User: What chemical problem does this site on the Oceanospirillaceae cation transporter pose?

Expert: It mixes hydrophobic side chains with acidic and other polar groups across helices, strands and loops. A binder has to cover the greasy parts without leaving buried polar groups unpaired. All structures and changes in binding here come from computation, not measurement.

User: These are the sequences.

Target, possibly one domain of the transporter: MTLSELKKQANNDATEVHVLANEGDLYLVQVVHDGQESLLMERDQPMRFRSLAECSQTLASVGVKSGFMVQALPYDEMINTIDSEPHCDRLPINFH

Starting minibinder, 93 residues: SDFVDEFIDAHRRAVEGKGSEYDIAEESNRILEREARRTGDPAETLRRVLRRIDLPEEEKRELERLIERNKHRSNILDQVGFGIFNAYVNLNQ

Predicted structure:
């Protein structure tokens, strides 16, 4: 999904935005639309953000006001899960 | 007097609409990075902010859990610093 396509979906209740937080200074954006997951793309490559402030500004610029930050560590998740619910790795955030 | 005063002052400016929220978030991250580099302890840098910033205790507990989860990650200041900024701006609008 491109940024232009995301702009068209920004007010759609069926669209949910996840910021994927990994180790290092690399954030990706996952868009969940109609139960389908896709990455935010630019010229056929995942858009990469070096800070949450940069990511937030970009998402806000196309009308996305809120979403979740998701920390994806699959086998750390399997071994060291502390929360009672699997989706508790999702931190609600607002975009500015 | 210290970096915590600088950090909290930046956040108050964001709440008061005095400047770009993006620029203030970036300034806030630089303040944290400077102190964390000085002391070599990013997690404690964030905890010193949490002890003094005006947030509900429930929010502070959630941010402390985020510190513990990320204390060995290179992006801890960005994640938790932005989390503090987000919580403060949202609760004090």
């Amino acid at each position: 999904m491109t940024l232009s396509e995301l702009k068209k979906q920004a007010n759609n209740d069926a669209t949910e935005v996840h910021v994927l937080a990994n180790e290092g200074d690399l954030y990706l954006v996952q868009v969940v639309h109609d139960g389908q997951e896709s990455l935010l793309m630019e010229r056929d490559q995942p858009m990469r953000f070096r800070s949450l402030a940069e990511c937030s500004q970009t998402l806000a610029s196309v009308g996305v006001k809120s979403g979740f930050m998701v920390q994806a560590l699959p086998y750390d998740e399997m071994i060291n899960t502390i929360d009672s619910e699997p989706h508790c790795d999702r931190l609600p955030i607002n975009f500015h | 007097s210290d970096f915590v005063d600088e950090f909290i002052d930046a956040h108050r400016r964001a709440v008061e609409g005095k400047g770009s929220e993006y620029d203030i978030a970036e300034e806030s991250n630089r303040i944290l990075e400077r102190e964390a580099r000085r002391t070599g302890d990013p997690a404690e840098t964030l905890r010193r902010v949490l002890r003094r910033i005006d947030l509900p205790e429930e929010e502070k507990r959630e941010l402390e859990r985020l510190i513990e989860r990320n204390k060995h990650r290179s992006n801890i200041l960005d994640q938790v610093g932005f989390g503090i900024f987000n919580a403060y701006v949202n609760l004090n609008q």

With the start as our reference, what do the binder mutations p.Gly83Leu and p.Leu91Ala do in helix 5?

Expert: The pair is predicted to bind better and becomes the reference. Gly83 had no steady contact, whereas Leu83 packs against target Met69, plausibly filling a hydrophobic gap. Position 91 makes no lasting contact either way, but the two effects are not separated.

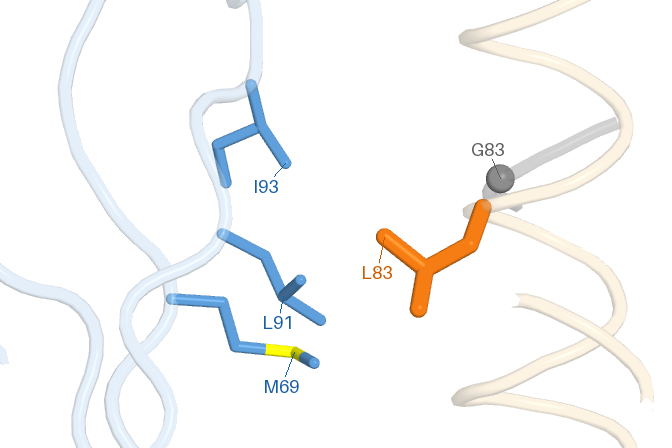
p.Gly83Leu with target Met69, Leu91 and Ile93, showing the old side chain in gray, the new in orange and the target in blue. These views use one predicted model apiece and draw its polar contacts as dashes; the text goes by what most predictions agree on, which may be fewer bonds.

User: What about p.Glu26Ser in helix 2?

Expert: Predicted binding is about the same, so the reference stays. Glutamate only grazes target Ser51 and Ala53, and serine just brushes Ala53, suggesting a peripheral position.

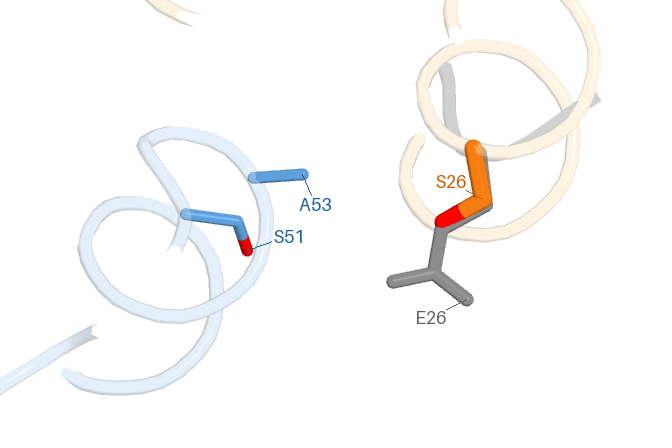
p.Glu26Ser with target Ser51 and Ala53.

User: And p.Asn90His in helix 5?

Expert: No real change is expected, and it is not kept. Histidine, like asparagine, hydrogen-bonds to target Asn94 and rests against it.

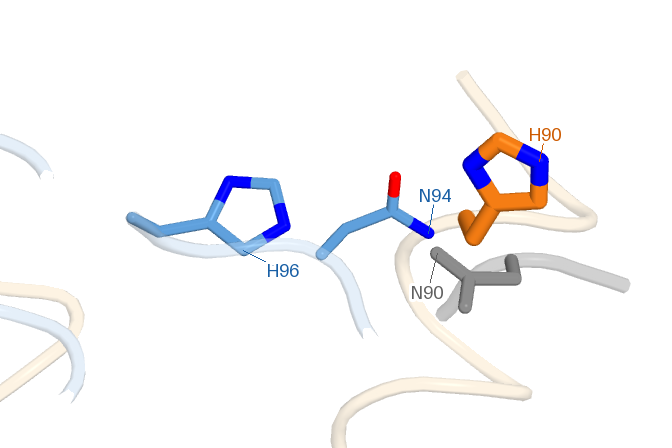
p.Asn90His with target Asn94 and His96.

User: How do p.Glu62Gln and p.Arg69Gln fare in helix 4?

Expert: They leave predicted binding level and are set aside. Binder position 69 loses its salt bridge to target Asp89 and its packing on Pro74, while Gln62 settles against target Leu91, which glutamate only skimmed. Loss and gain may cancel.

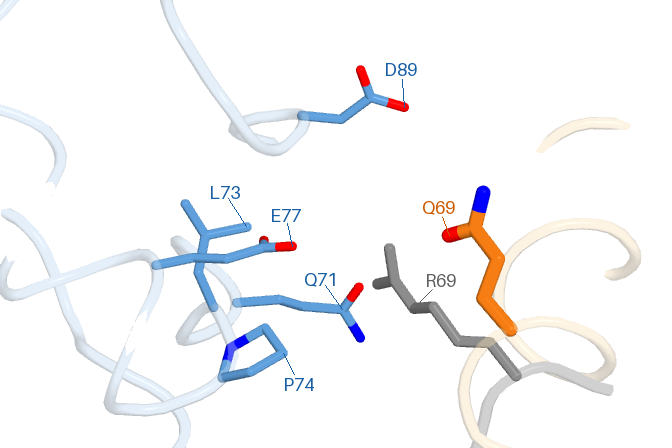
p.Arg69Gln with target Pro74, Glu77 and Asp89.

User: What if p.Arg69Lys comes with p.Phe82Ile in helix 5?

Expert: That is predicted to bind far worse, with no reliable placement of the binder. In the reference, Phe82 lies across target Leu52, Ala53 and Ser56, which the smaller, branched isoleucine may cover poorly. The previous step tolerated losing Arg69, so suspicion falls on position 82, without proof.

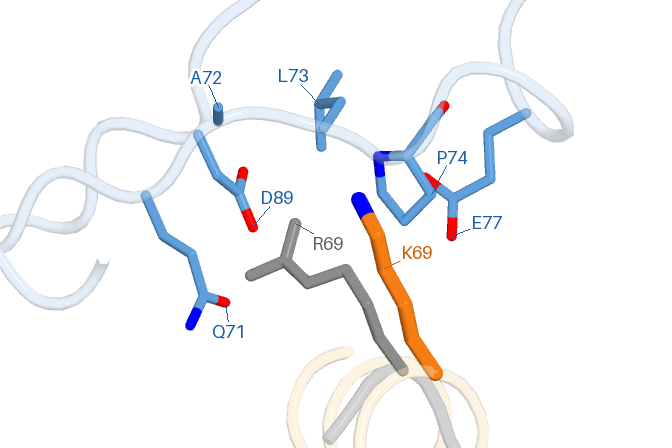
p.Arg69Lys, laid onto the earlier design's pose, with target Pro74, Glu77 and Asp89.

User: What about p.Tyr22His in helix 2 with p.Asn86Val in helix 5?

Expert: These are expected to hurt badly, and the binder docks differently. Tyr22 lay against target Ala53, Glu54 and Gln57, while His22 meets Gly24 and Asp25. Binder position 86 trades a hydrogen bond to the target's Asn94 backbone for packing on Leu52 and Met69. Either mutation could drive the shift.

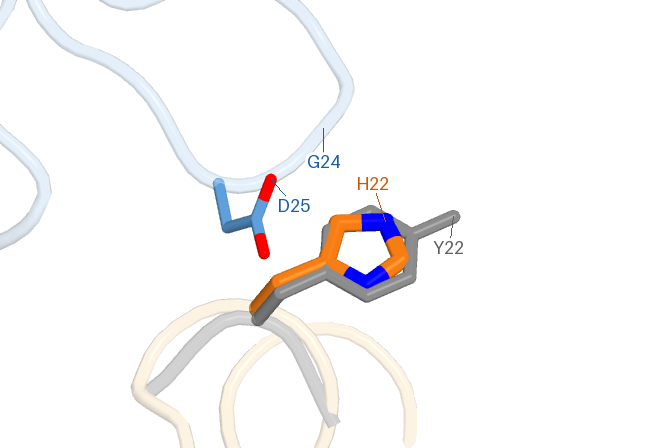
p.Tyr22His with target Gly24 and Asp25, the old binder laid onto the new pose.

User: And p.Asp78Gln alone, in helix 5?

Expert: It is predicted to bind far worse, and no trustworthy arrangement emerges. Asp78 hydrogen-bonds to target Tyr27 and the Leu52 backbone while nestling against Ser51. A backbone NH suits a short carboxylate, and the longer, neutral glutamine probably cannot reproduce that fit.

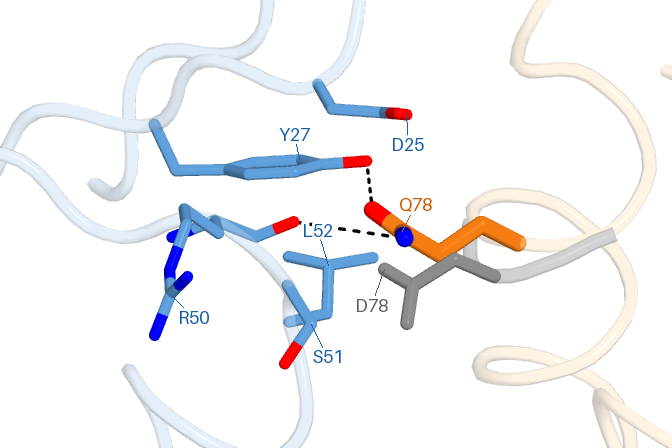
p.Asp78Gln with target Tyr27, Ser51 and Leu52.

User: What do p.Arg73Lys and p.Asn75Arg do in the loop before helix 5?

Expert: Together they are expected to hurt, so the reference stands. Lys73 loses arginine's hydrogen bond to the target's Ala21 backbone. Arg75 gives up asparagine's bond to target Tyr27 and reaches the backbone of Asp25 and Arg50, which apparently does not compensate.

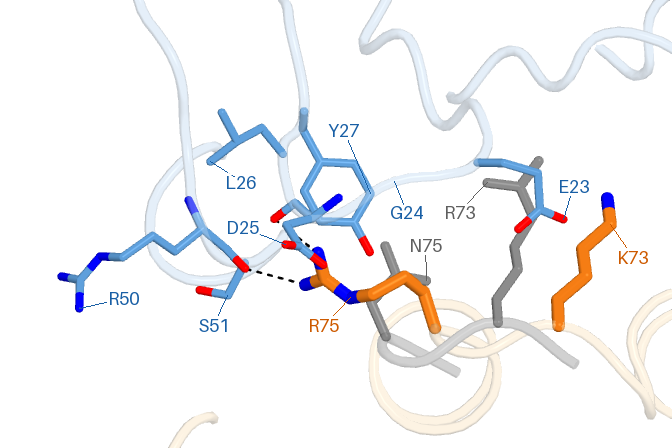
p.Asn75Arg and p.Arg73Lys with target Asp25, Tyr27 and Arg50.

User: How about p.Leu83Tyr with p.Asn86Met, both in helix 5?

Expert: This variant is predicted to bind much worse. Tyr83 leaves target Met69 and hydrogen-bonds to the Pro92 backbone. Met86 packs against target Ile93, Asn94 and His96 but cannot keep asparagine's backbone bond, and binder Asn90 loses its bond to Asn94 too. The new contacts seem a poor trade.

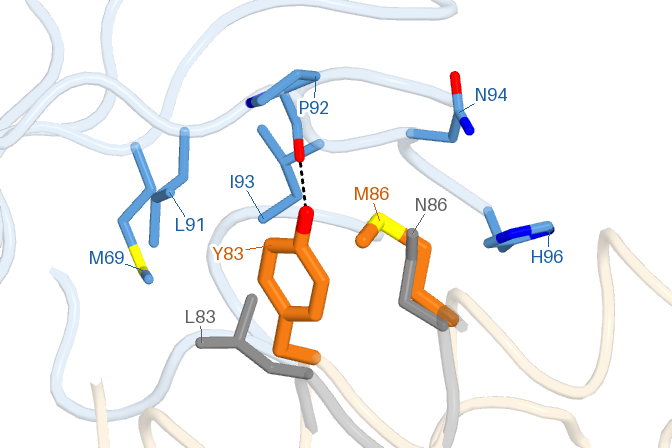
p.Leu83Tyr and p.Asn86Met with target Met69, Pro92 and Asn94.

User: What does p.Glu21Tyr do in helix 2?

Expert: It is expected to help and joins the reference. Glutamate's hydrogen bond to target His96 goes, but tyrosine still packs there, perhaps because a ring offers histidine a broader face. Binder Gln93 now bonds to His96, and binder Leu83 reaches target Ile93.

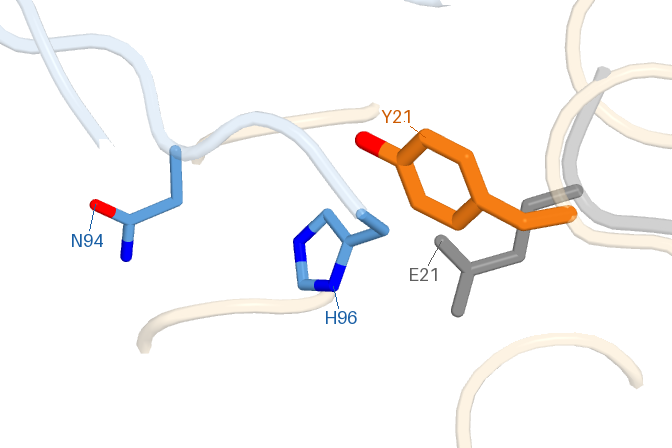
p.Glu21Tyr with target Asn94 and His96.

User: And p.Gln79Asp in helix 5?

Expert: The binder is predicted to bind far worse. Gln79 packed against target Met69, with a backbone-mediated bond to Tyr27. Asp79 leaves Met69 for Tyr27 and Leu52, while binder Asp78 loses its hold on Tyr27. A second carboxylate may compete with the first and be costly to bury.

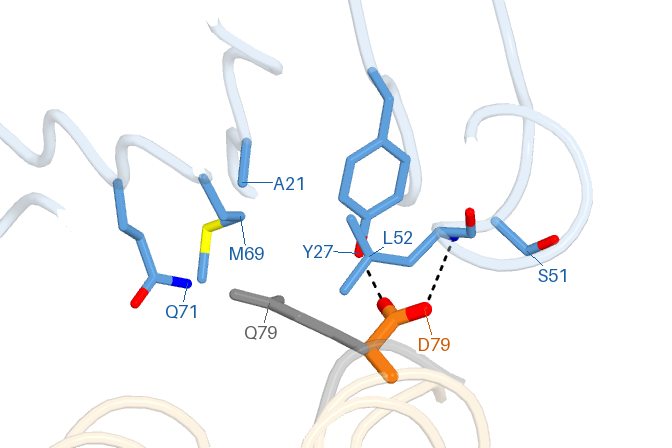
p.Gln79Asp with target Tyr27, Leu52 and Met69.

User: What about p.Tyr21Phe with p.Asn75Ser in the loop?

Expert: The prediction hardly moves, and neither is kept. Phe21 still packs against target His96, so the hydroxyl looks dispensable. Ser75 swaps asparagine's contacts with target Asp25 and Tyr27 for a hydrogen bond to the Gly24 backbone.

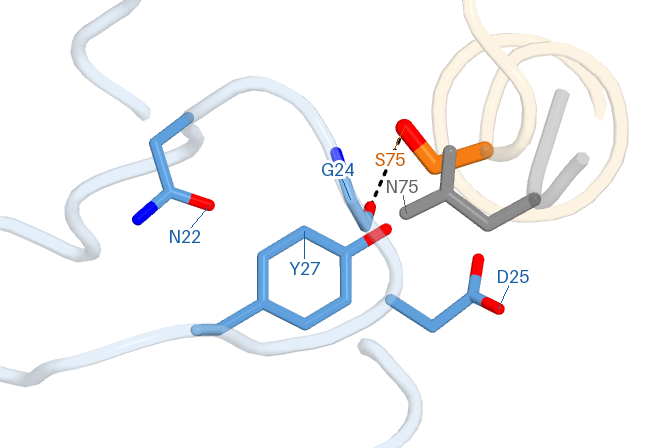
p.Asn75Ser with target Gly24, Asp25 and Tyr27.

User: How do p.Asn75Val and p.Asp78Leu fare?

Expert: They are expected to hurt severely, leaving no dependable model of the complex. Neither hydrocarbon side chain can supply the hydrogen bonds that Asn75 and Asp78 make to target Tyr27. Since changing Asp78 alone was similarly damaging, its loss may suffice.

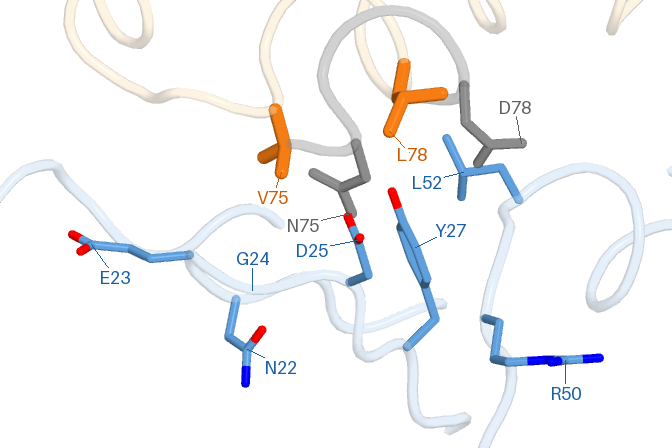
p.Asp78Leu and p.Asn75Val with target Asp25, Tyr27 and Leu52.

User: And p.Gln79Met?

Expert: It is predicted to bind better and is carried forward. Met79 keeps the packing on target Met69, though the backbone-mediated bond to Tyr27 is gone. A flexible, nonpolar chain likely costs less to bury here than an amide, which also fits the aspartate result.

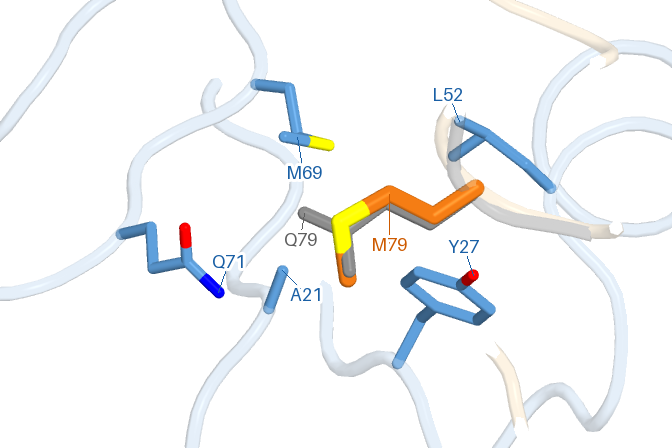
p.Gln79Met with target Tyr27, Leu52 and Met69.

User: What about p.Asn70Asp in helix 4 with p.Leu83Phe?

Expert: This pair is predicted to bind far worse. Asp70 retains the hydrogen bond to target Gln71. Phe83 keeps target Met69 and Ile93 but exchanges Leu52 for Leu91, and binder Arg69 loses a salt bridge to target Glu77. Ring bulk or added negative charge near an acidic patch could be responsible.

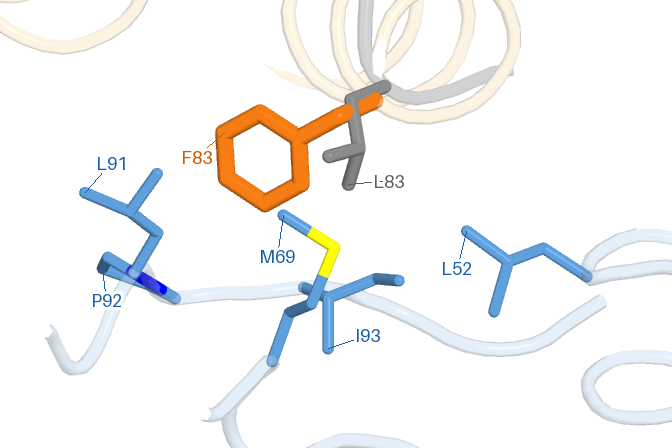
p.Leu83Phe with target Leu52, Met69, Leu91 and Ile93.

User: What do p.His11Leu in helix 1 and p.His72Gly in the loop do?

Expert: Binding is predicted to be essentially unchanged, so the reference holds. Neither position steadily touches the target, before or after.

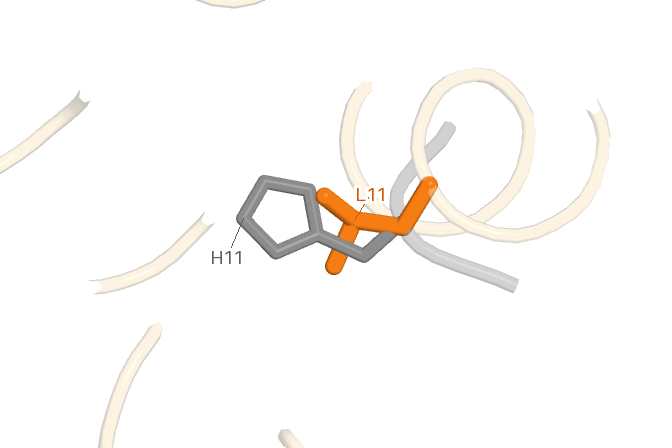
p.His11Leu, with no target residue close enough to draw.

User: And p.Tyr21His with p.Phe82Tyr?

Expert: These are expected to be neutral and are not adopted. His21 keeps a ring against target His96. Tyr82 preserves phenylalanine's packing, reaches target Ile93 and hydrogen-bonds to Ser56, while binder Tyr22 loses its own bond to that serine, perhaps evening things out.

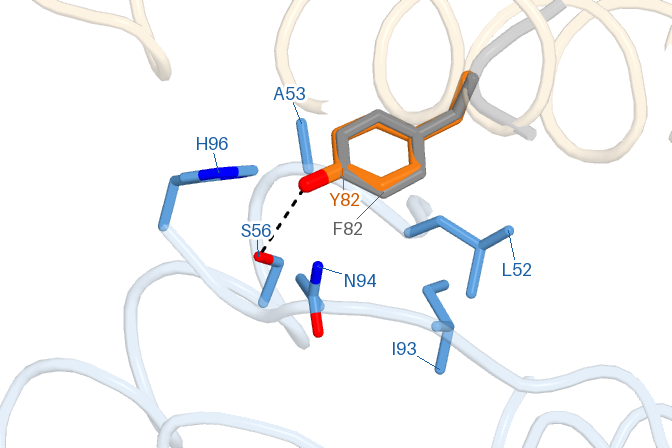
p.Phe82Tyr with target Leu52, Ala53, Ser56 and Ile93.

User: What about p.Tyr22His with p.Asp78Trp?

Expert: A large loss is predicted. His22 keeps target Gln57 and His96 but loses Ala53 and Ser56. Trp78 makes no stable contact, forfeiting aspartate's hydrogen bonds. That loss could explain the outcome, so histidine's share is unclear.

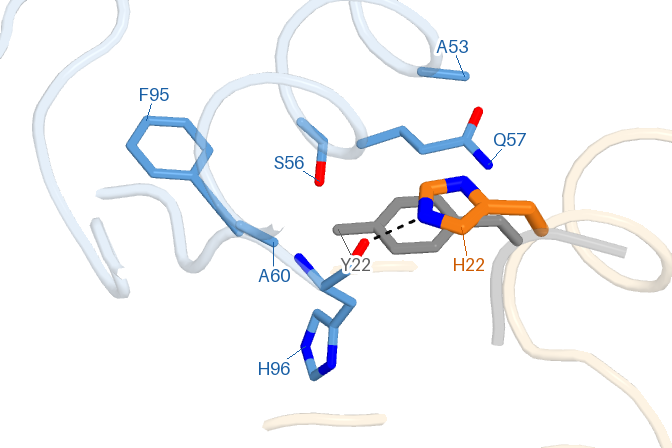
p.Tyr22His with target Ala53, Ser56, Gln57 and His96.

User: And p.His11Leu with p.Phe85Met in helix 5?

Expert: The combination is expected to help and becomes the reference. Neither position has a steady target contact in either form, so direct contacts do not explain it. Elsewhere, binder Arg65 gains a salt bridge to target Asp89, binder Phe82 reaches target Ile93, and binder Tyr22 loses hydrogen bonds. Altered packing within the binder is one possible cause.

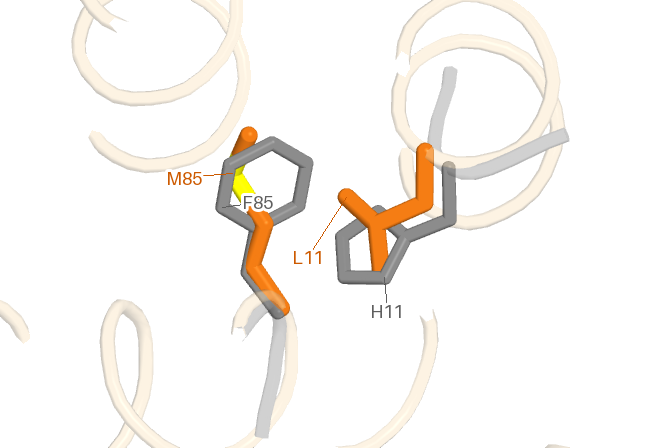
p.His11Leu and p.Phe85Met, with no target residue close enough to draw.

User: Which design is best overall?

Expert: The current reference, carrying p.His11Leu, p.Glu21Tyr, p.Gln79Met, p.Gly83Leu, p.Phe85Met and p.Leu91Ala. It is predicted to bind far better than the start, with a confidently modelled interface.

Its sequence: SDFVDEFIDALRRAVEGKGSYYDIAEESNRILEREARRTGDPAETLRRVLRRIDLPEEEKRELERLIERNKHRSNILDMVGFLIMNAYVNANQ

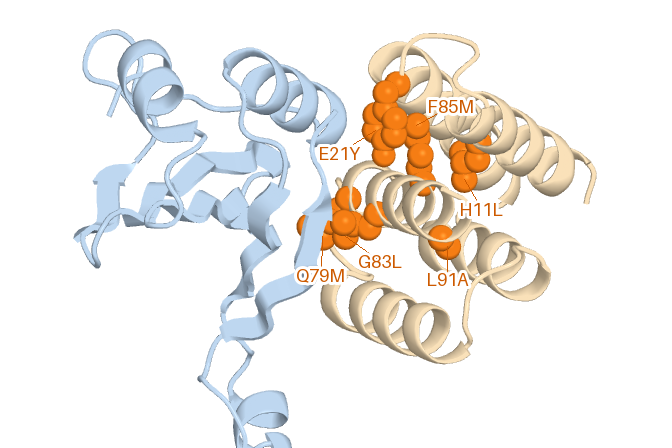
The whole final complex, with the target pale blue, the binder pale orange and side chains that differ from the start as orange spheres.

User: So what does this target want from a binder?

Expert: The predictions favor a polar anchor beside a hydrophobic patch, both supplied by helix 5. Binder Asp78 pairs with target Tyr27 and the Leu52 backbone. Binder Met79 and Leu83 cover target Met69, and an aromatic ring at binder position 82 covers target Leu52, Ala53 and Ser56.

Around that core, they favor a ring at binder position 21 against target His96, a small polar residue at 75, and hydrogen-bonding side chains at 86 and 90 facing target Asn94. Binder Arg65 and Arg69 complement the target's acidic patch, though Arg69 appears replaceable.

They argue most clearly against replacing Asp78 or putting aspartate at 79. Aromatics at 83, isoleucine at 82, histidine at 22, nonpolar residues at 86 and arginine at 75 also look unfavorable, but each appears only alongside another mutation.